# A helical minibinder against a response regulator receiver protein

The target was a response regulator receiver protein from Candidatus Nitrosotenuis uzonensis, possibly a single domain of it.

Target sequence: MNEQITAIIVDDEKDITDVFAEYLKIIDVDVLGIGHNGKDAVDLYKRHRPDIVFLDLMMPEYDGLYALENIRADSPSAIVIIITAYMHTANANRLFSLHPTKVISKPWDLNQIYDVVEQFRPDKAEKMQQTK

Starting binder, 69 residues: SRRRRNYRDLAAILREAASKGFRPSPEVAQFLMEALEEGVSFEDILRIFREAASGDLDSAVAKVRALLQ

Structure prediction before any mutation:
Amino acid sequence: MNEQITAIIVDDEKDITDVFAEYLKIIDVDVLGIGHNGKDAVDLYKRHRPDIVFLDLMMPEYDGLYALENIRADSPSAIVIIITAYMHTANANRLFSLHPTKVISKPWDLNQIYDVVEQFRPDKAEKMQQTK
Amino acid sequence: SRRRRNYRDLAAILREAASKGFRPSPEVAQFLMEALEEGVSFEDILRIFREAASGDLDSAVAKVRALLQ
């Protein structure tokens, strides 16, 4: 089996999940599922156990904070990347307290996604000799 | 919004490239997004990739670059 990173993408905007999925394919990430709210995120996480969760914060009904909290309760070491329009974060303190792995502001740059994926790719992580 | 339109347009361009058997690098994907942001016509980019010969990604990219000047 190839050592391909797996991911799920969760965002309520189809145009965002579409481009995100296409780009992740380009950088050799296996997209195991796409969700559109925080409940989808939790269900997809439990079903697929992906290496990385890409998670929008502001989604109707079940938001990204709901998802992050439930994923952390299930898997404390899960790699959860929050992608949000930071300038509208009314719950920044709550988000921070849930210890997301990384927060990326919208509009995001493809290079930011690339850098995050490469940080957690097993071969690159081993070469970089992560001491922390 | 224009930003949302650019996301949709990039997804369509990348799908077209994939359908032609092209495998764009991350650098090429970033370049295409930048071209859209600079105002290069989505229709022109899409046409370039649709008309590209199989295996000739470099030529397609060069044509998009020419639209930027």

The target's site included a helical stretch where acidic D15, D18 and E22 lay beside I16, V19, Y23, K25 and I26. Loop residues E13, D28 and P107 to D109 bordered it, along with helical L110, N111 and Y114. Every structure and outcome here was computed, and none was measured.

The starting design was the first running best, and each trial changed the running best of the time.

## The contact faces of helices 1 and 2

In trial 1, the Y7D+M33Y variant's predicted engagement with the target faded sharply. Binder Y7, in helix 1, had rested on target I16, V19 and W108, while M33, in helix 2, had grazed target L110. The variant had no reliable pose. Trading a ring for a carboxylate over nonpolar residues was plausibly costly, though the bulkier Y33 may have contributed.

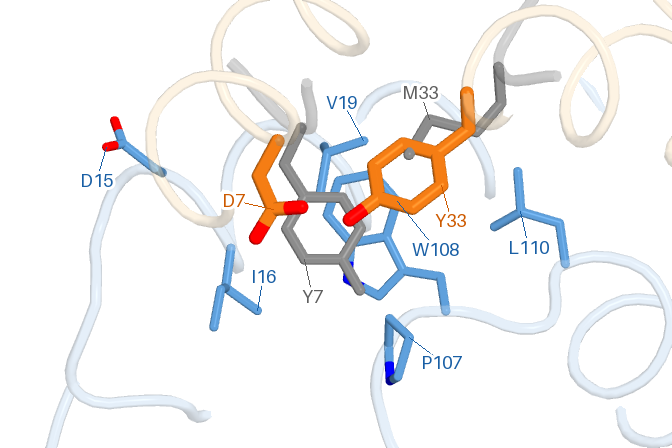
Y7D+M33Y near target I16, V19, W108 and L110, with old side chains gray, new ones orange and target residues blue. Throughout, dashed lines are the polar contacts of just the one model drawn; the description keeps to bonds found in a majority of the models.

Trial 2 built L10I+P26I from the running best, and it was predicted to be much the weaker binder. Binder L10 had touched target V19, and P26, in helix 2, had lain against target Y23, I27 and Y114. No dependable pose emerged. Both replacements were nonpolar, so side-chain shape or backbone preference may have mattered.

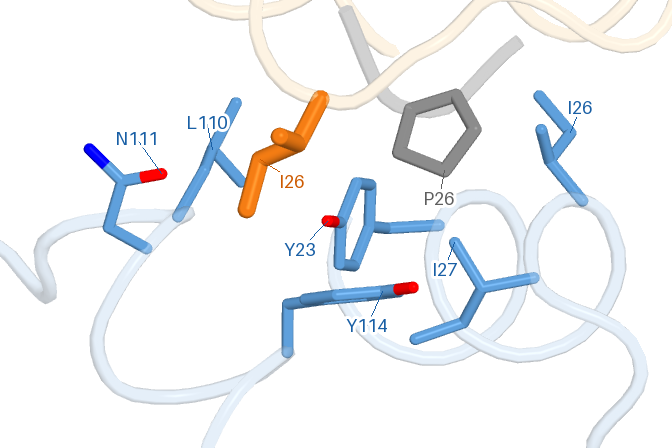
P26I near target Y23, I27 and Y114.

With R15Q+P26E in trial 3, predicted binding went far down. Binder R15, in helix 1, had formed salt bridges with target D18 and E22. Glutamine removed that charge, and glutamate put an acid where proline had met a largely nonpolar surface. Either could explain why the complex could not be modelled with confidence.

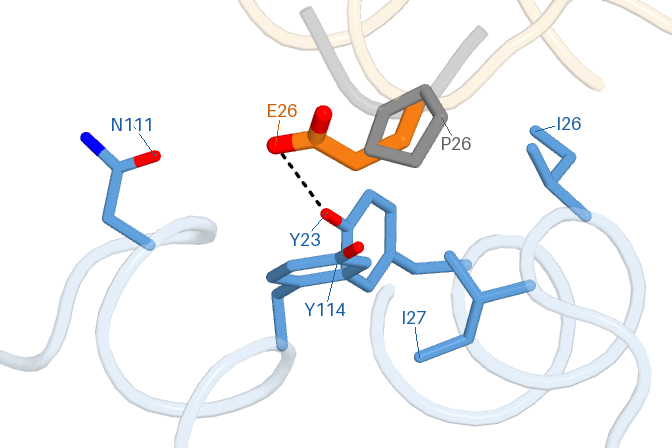
P26E near target Y23, I27 and Y114.

In trial 4, the R15N+P24M variant's computed engagement fell steeply, again without a trustworthy pose. Asparagine could not replace the salt bridges of binder R15. The binder's loop residue P24 had only brushed target I26, but its rigid ring may have helped shape the loop.

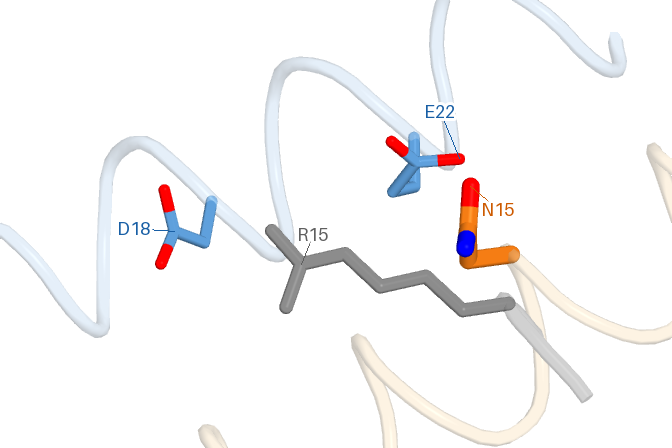
R15N near target D18 and E22.

The R3Y+Y7F variant of trial 5 was modelled as a far weaker binder, with no convincing placement. Binder R3, in helix 1, had leaned on target P107. Phenylalanine kept the ring at position 7 and lacked only the hydroxyl, so the old contacts did not readily explain so large a loss. The starting design stayed the running best.

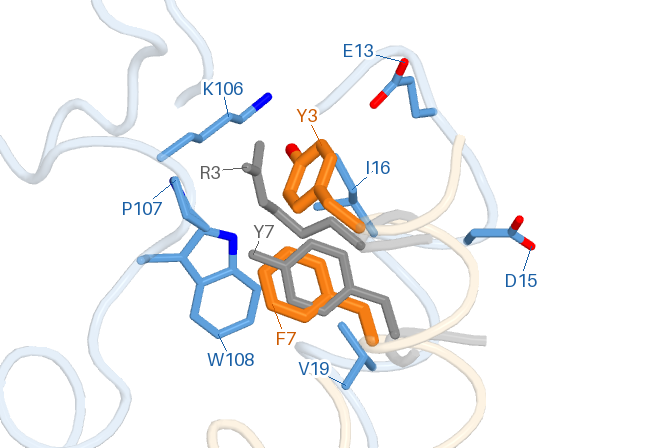
R3Y+Y7F near target I16, V19, P107 and W108.

## Helix 1, the loop and their neighbors

With L14F+A18R in trial 6, predicted binding went far up. Binder L14, in helix 1, had touched target E22 and I26, and F14 kept both while reaching V19 and Y23. Further along the helix, A18 had made no lasting contact. R18 formed a salt bridge with target E22 and lay against K25 and I26, despite sharing the lysine's positive charge.

Elsewhere, binder M33 settled onto target L110, R15 lost its bridge to target D18, and P26 shifted from target Y23 and I27 toward N111. A broader nonpolar contact and a new charge pair probably outweighed the losses. Both changes entered the running best.

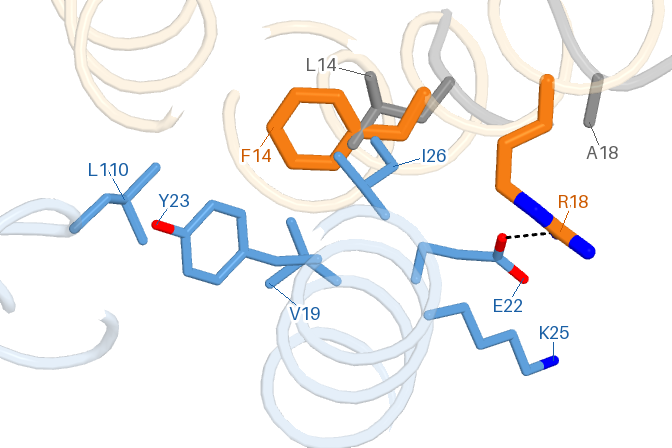
L14F+A18R near target V19, E22, Y23, K25 and I26.

In trial 7, the A17L+R23K variant's predicted engagement faded. Binder A17, in helix 1, had no stable contact, and leucine only grazed target I26. In the binder's loop, R23 had brushed that isoleucine, whereas K23 formed a salt bridge with target D28. These apparent gains did not explain the decline, and neither change was kept.

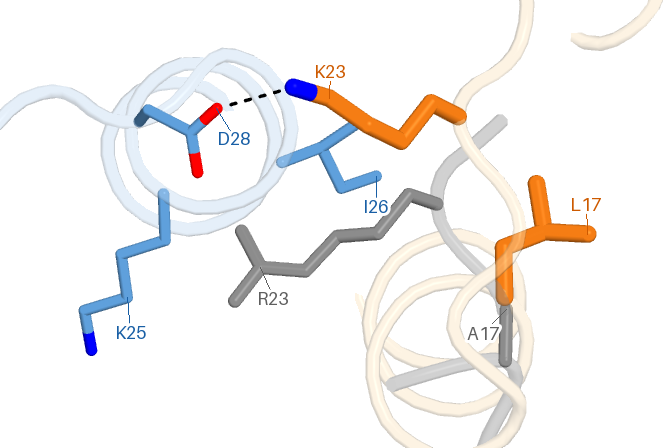
A17L+R23K near target K25, I26 and D28.

Trial 8 built R3A+M33Q from the running best, and it was predicted to be neither stronger nor weaker. Binder A3 retained only a light touch on target P107. Q33 kept methionine's contact with target L110, added D109, and hydrogen-bonded to the backbone of W108 and L110. Binder Y7 and R23 also gained hydrogen bonds to the target backbone, but R8 lost its salt bridge to target D15. Gains and losses may have balanced, and the running best stood.

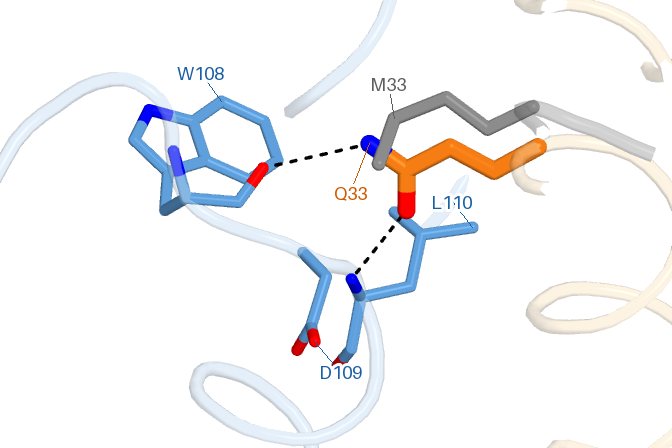
M33Q near target W108, D109 and L110.

With Y7H+R8H in trial 9, computed binding went down. Binder H7 preserved the tyrosine's contacts with target D15, I16 and V19 and added a hydrogen bond to D15. H8, however, merely skimmed target D15 and D18, where R8 had formed a salt bridge with D15. Histidine is shorter than arginine and mostly neutral, so the lost charge pair was a plausible cause.

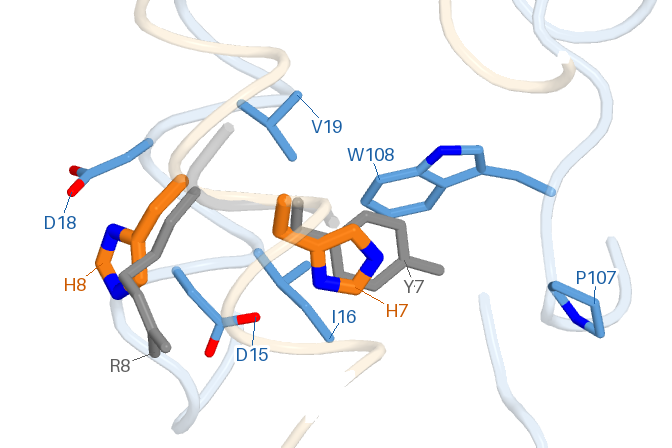
Y7H+R8H near target D15, I16, D18 and V19.

In trial 10, the A12E+R18A variant's modelled engagement weakened. Binder position 12, in helix 1, made no lasting contact as either residue. Restoring alanine at 18 removed the bridge to target E22 and the contacts with K25 and I26. This suggested that R18 was useful, although the added acid could also have hurt near an acidic site.

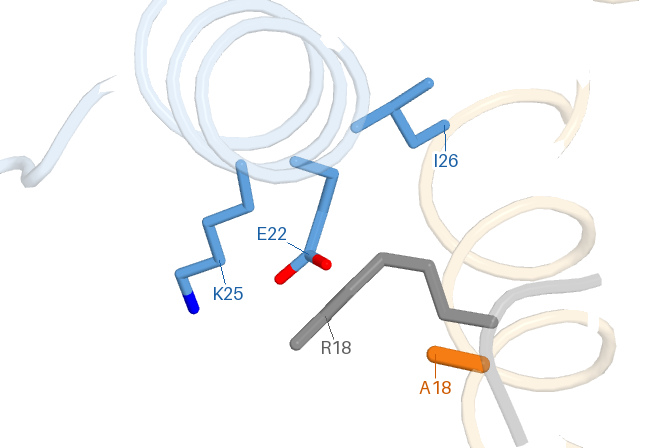
R18A near target E22, K25 and I26.

The R8A+A11E variant of trial 11 was predicted to be much the weaker binder. Binder A8 lost the arginine's hold on target D15. A11, in helix 1, had sat against target V19, and glutamate kept that contact but brought its negative charge up to D18 and E22. Losing an attraction while adding repulsion probably accounted for the drop.

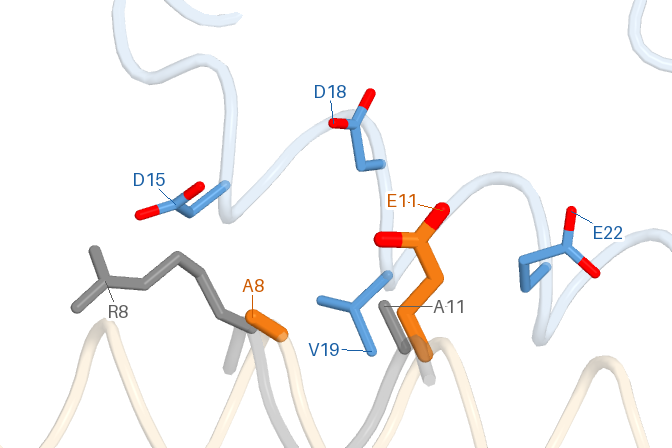
R8A+A11E near target D15, D18, V19 and E22.

With G21N+V40A in trial 12, predicted binding went up. Both positions lay in binder loops, and neither held a steady target contact before or after. Contacts therefore offered no explanation, though an effect on the binder's own conformation was possible. Both changes were carried into the running best.

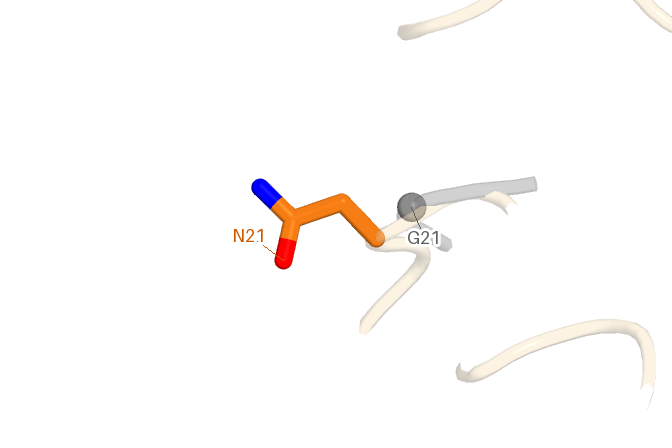
G21N, with no target residue close enough to be drawn.

## The nonpolar center and the rim

In trial 13, the Y7R+F14T variant's predicted engagement dropped sharply, and the binder took a different pose. Binder Y7 had covered target D15, I16, V19 and W108. R7 instead met target I27 and Y114, forming a salt bridge with D28 close to the like-charged R121. T14 touched only target L110, abandoning the V19, E22, Y23 and I26 patch. The two rings had probably helped fix the binder's orientation.

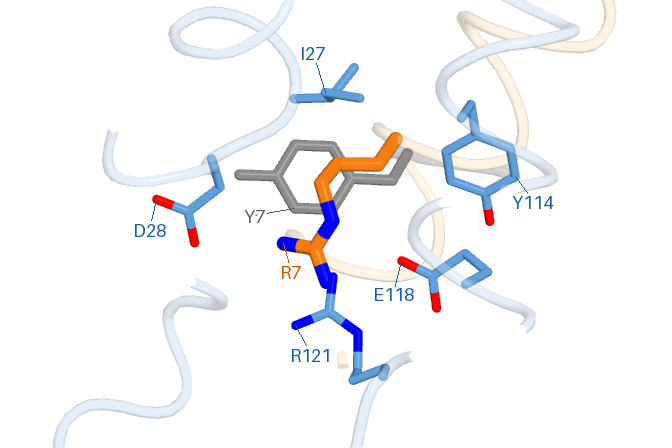
Y7R near target I27, D28, Y114 and R121, with the old binder laid onto the new pose.

Trial 14 built F14L+R23K from the running best, and it was computed to be a far weaker binder. Binder L14 kept target Y23 and I26 but no longer reached V19 or E22. K23 lost the hydrogen bond that R23 by then made to the backbone of target I26. Binder Y7 also left target W108, and R8 lost its bridge to D15. The result fitted a preference for the larger ring at 14, but R23K had also appeared in the weaker variant of trial 7.

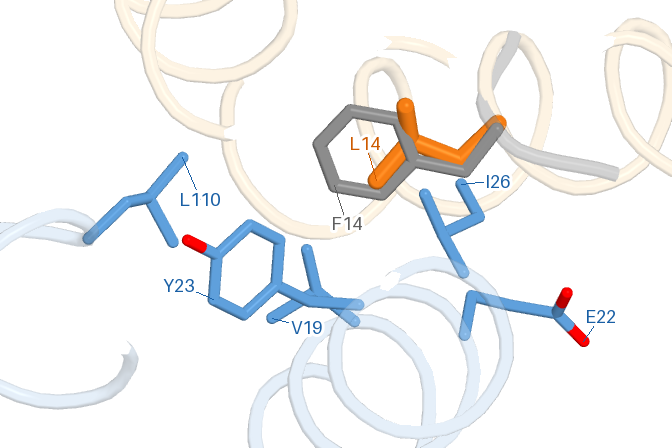
F14L near target V19, E22, Y23 and I26.

With R3I+L10W in trial 15, predicted binding went far down. Binder I3 lost a faint contact with target P107, and W10, like leucine, touched only target V19. Meanwhile binder Y7 left target W108, F14 left target E22, and the backbone of binder E27 lost its hydrogen bond to target N111. Tryptophan's bulk may have displaced its neighbors without gaining a new partner.

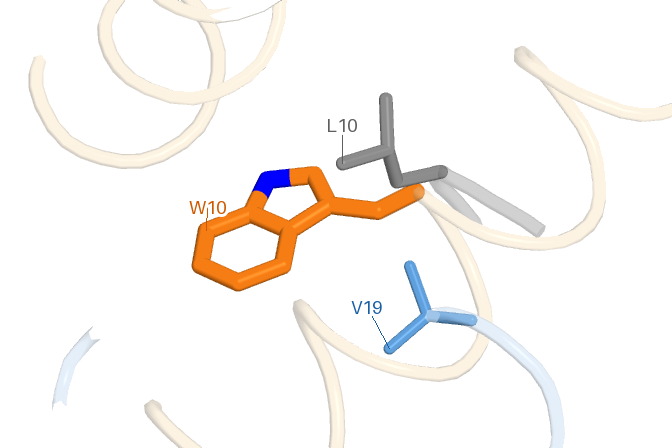
L10W near target V19.

In trial 16, the A29Q+M33F variant's modelled engagement faded greatly. In helix 2, binder Q29 lay against target Y23 as alanine had. F33 contacted target P107 in place of methionine's W108 and L110, and the bond from binder E27 to target N111 disappeared. The rigid ring perhaps fitted less well than a flexible chain, though extra bulk at 29 could also have shifted the helix.

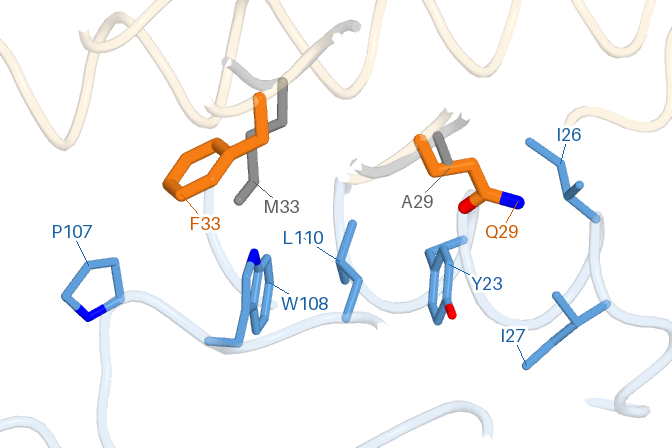
A29Q+M33F near target Y23, P107, W108 and L110.

The E27Q+Q30K variant of trial 17 was predicted to be much the weaker binder. In helix 2, binder Q27 still hydrogen-bonded to target N111, as the backbone of E27 had. K30 gained a salt bridge with target D109 but gave up glutamine's hydrogen bond to the L110 backbone. Binder Y7 lost target W108, and M33 lost target L110. The new charge pair apparently could not compensate.

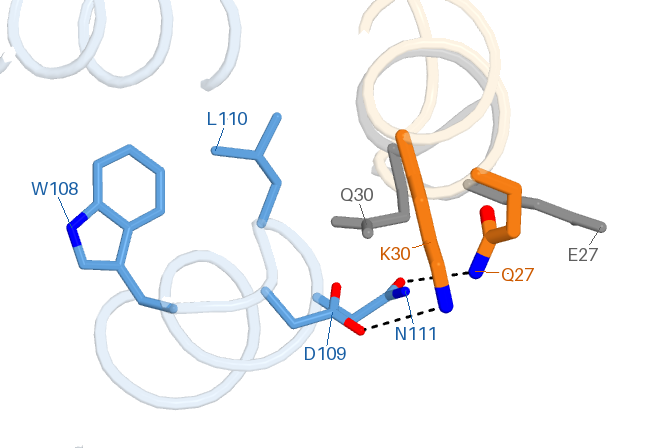
E27Q+Q30K near target W108, D109, L110 and N111.

## What this target wants

The best design came from trial 12 and carried L14F+A18R+G21N+V40A. It was predicted to bind far better than the start, with a confidently modelled interface.

Final sequence: SRRRRNYRDLAAIFREARSKNFRPSPEVAQFLMEALEEGASFEDILRIFREAASGDLDSAVAKVRALLQ

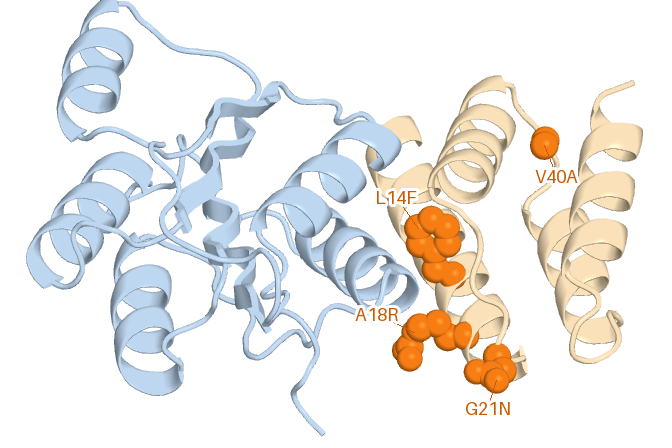
The final complex, with the target pale blue, the binder pale orange and side chains that differ from the start as orange spheres.

Because changes came in pairs, preferences at single positions remained inferences. The predictions favored aromatic binder residues at the center: Y7 over target I16, V19 and W108, and F14 across V19, E22, Y23 and I26. Between them, they favored the modest nonpolar L10 and small A11 against target V19. The target's acids were best met by positive side chains, with binder R4 at E13, R8 at D15, and R15 and R18 at E22.

In the binder's loop, the predictions favored R23 and P24 beside target I26. In helix 2, they favored P26 against target N111 and Y114, small A29 against Y23, and Q30 bonding to the L110 backbone. Position 33 appeared to suit a flexible methionine or glutamine near target W108 and L110.

The predictions argued against acids facing target D18 and E22, removal of the central rings, and bulky aromatics at binder positions 10 and 33. They also gave little reason to trade existing packing or backbone hydrogen bonds for a new salt bridge at the rim.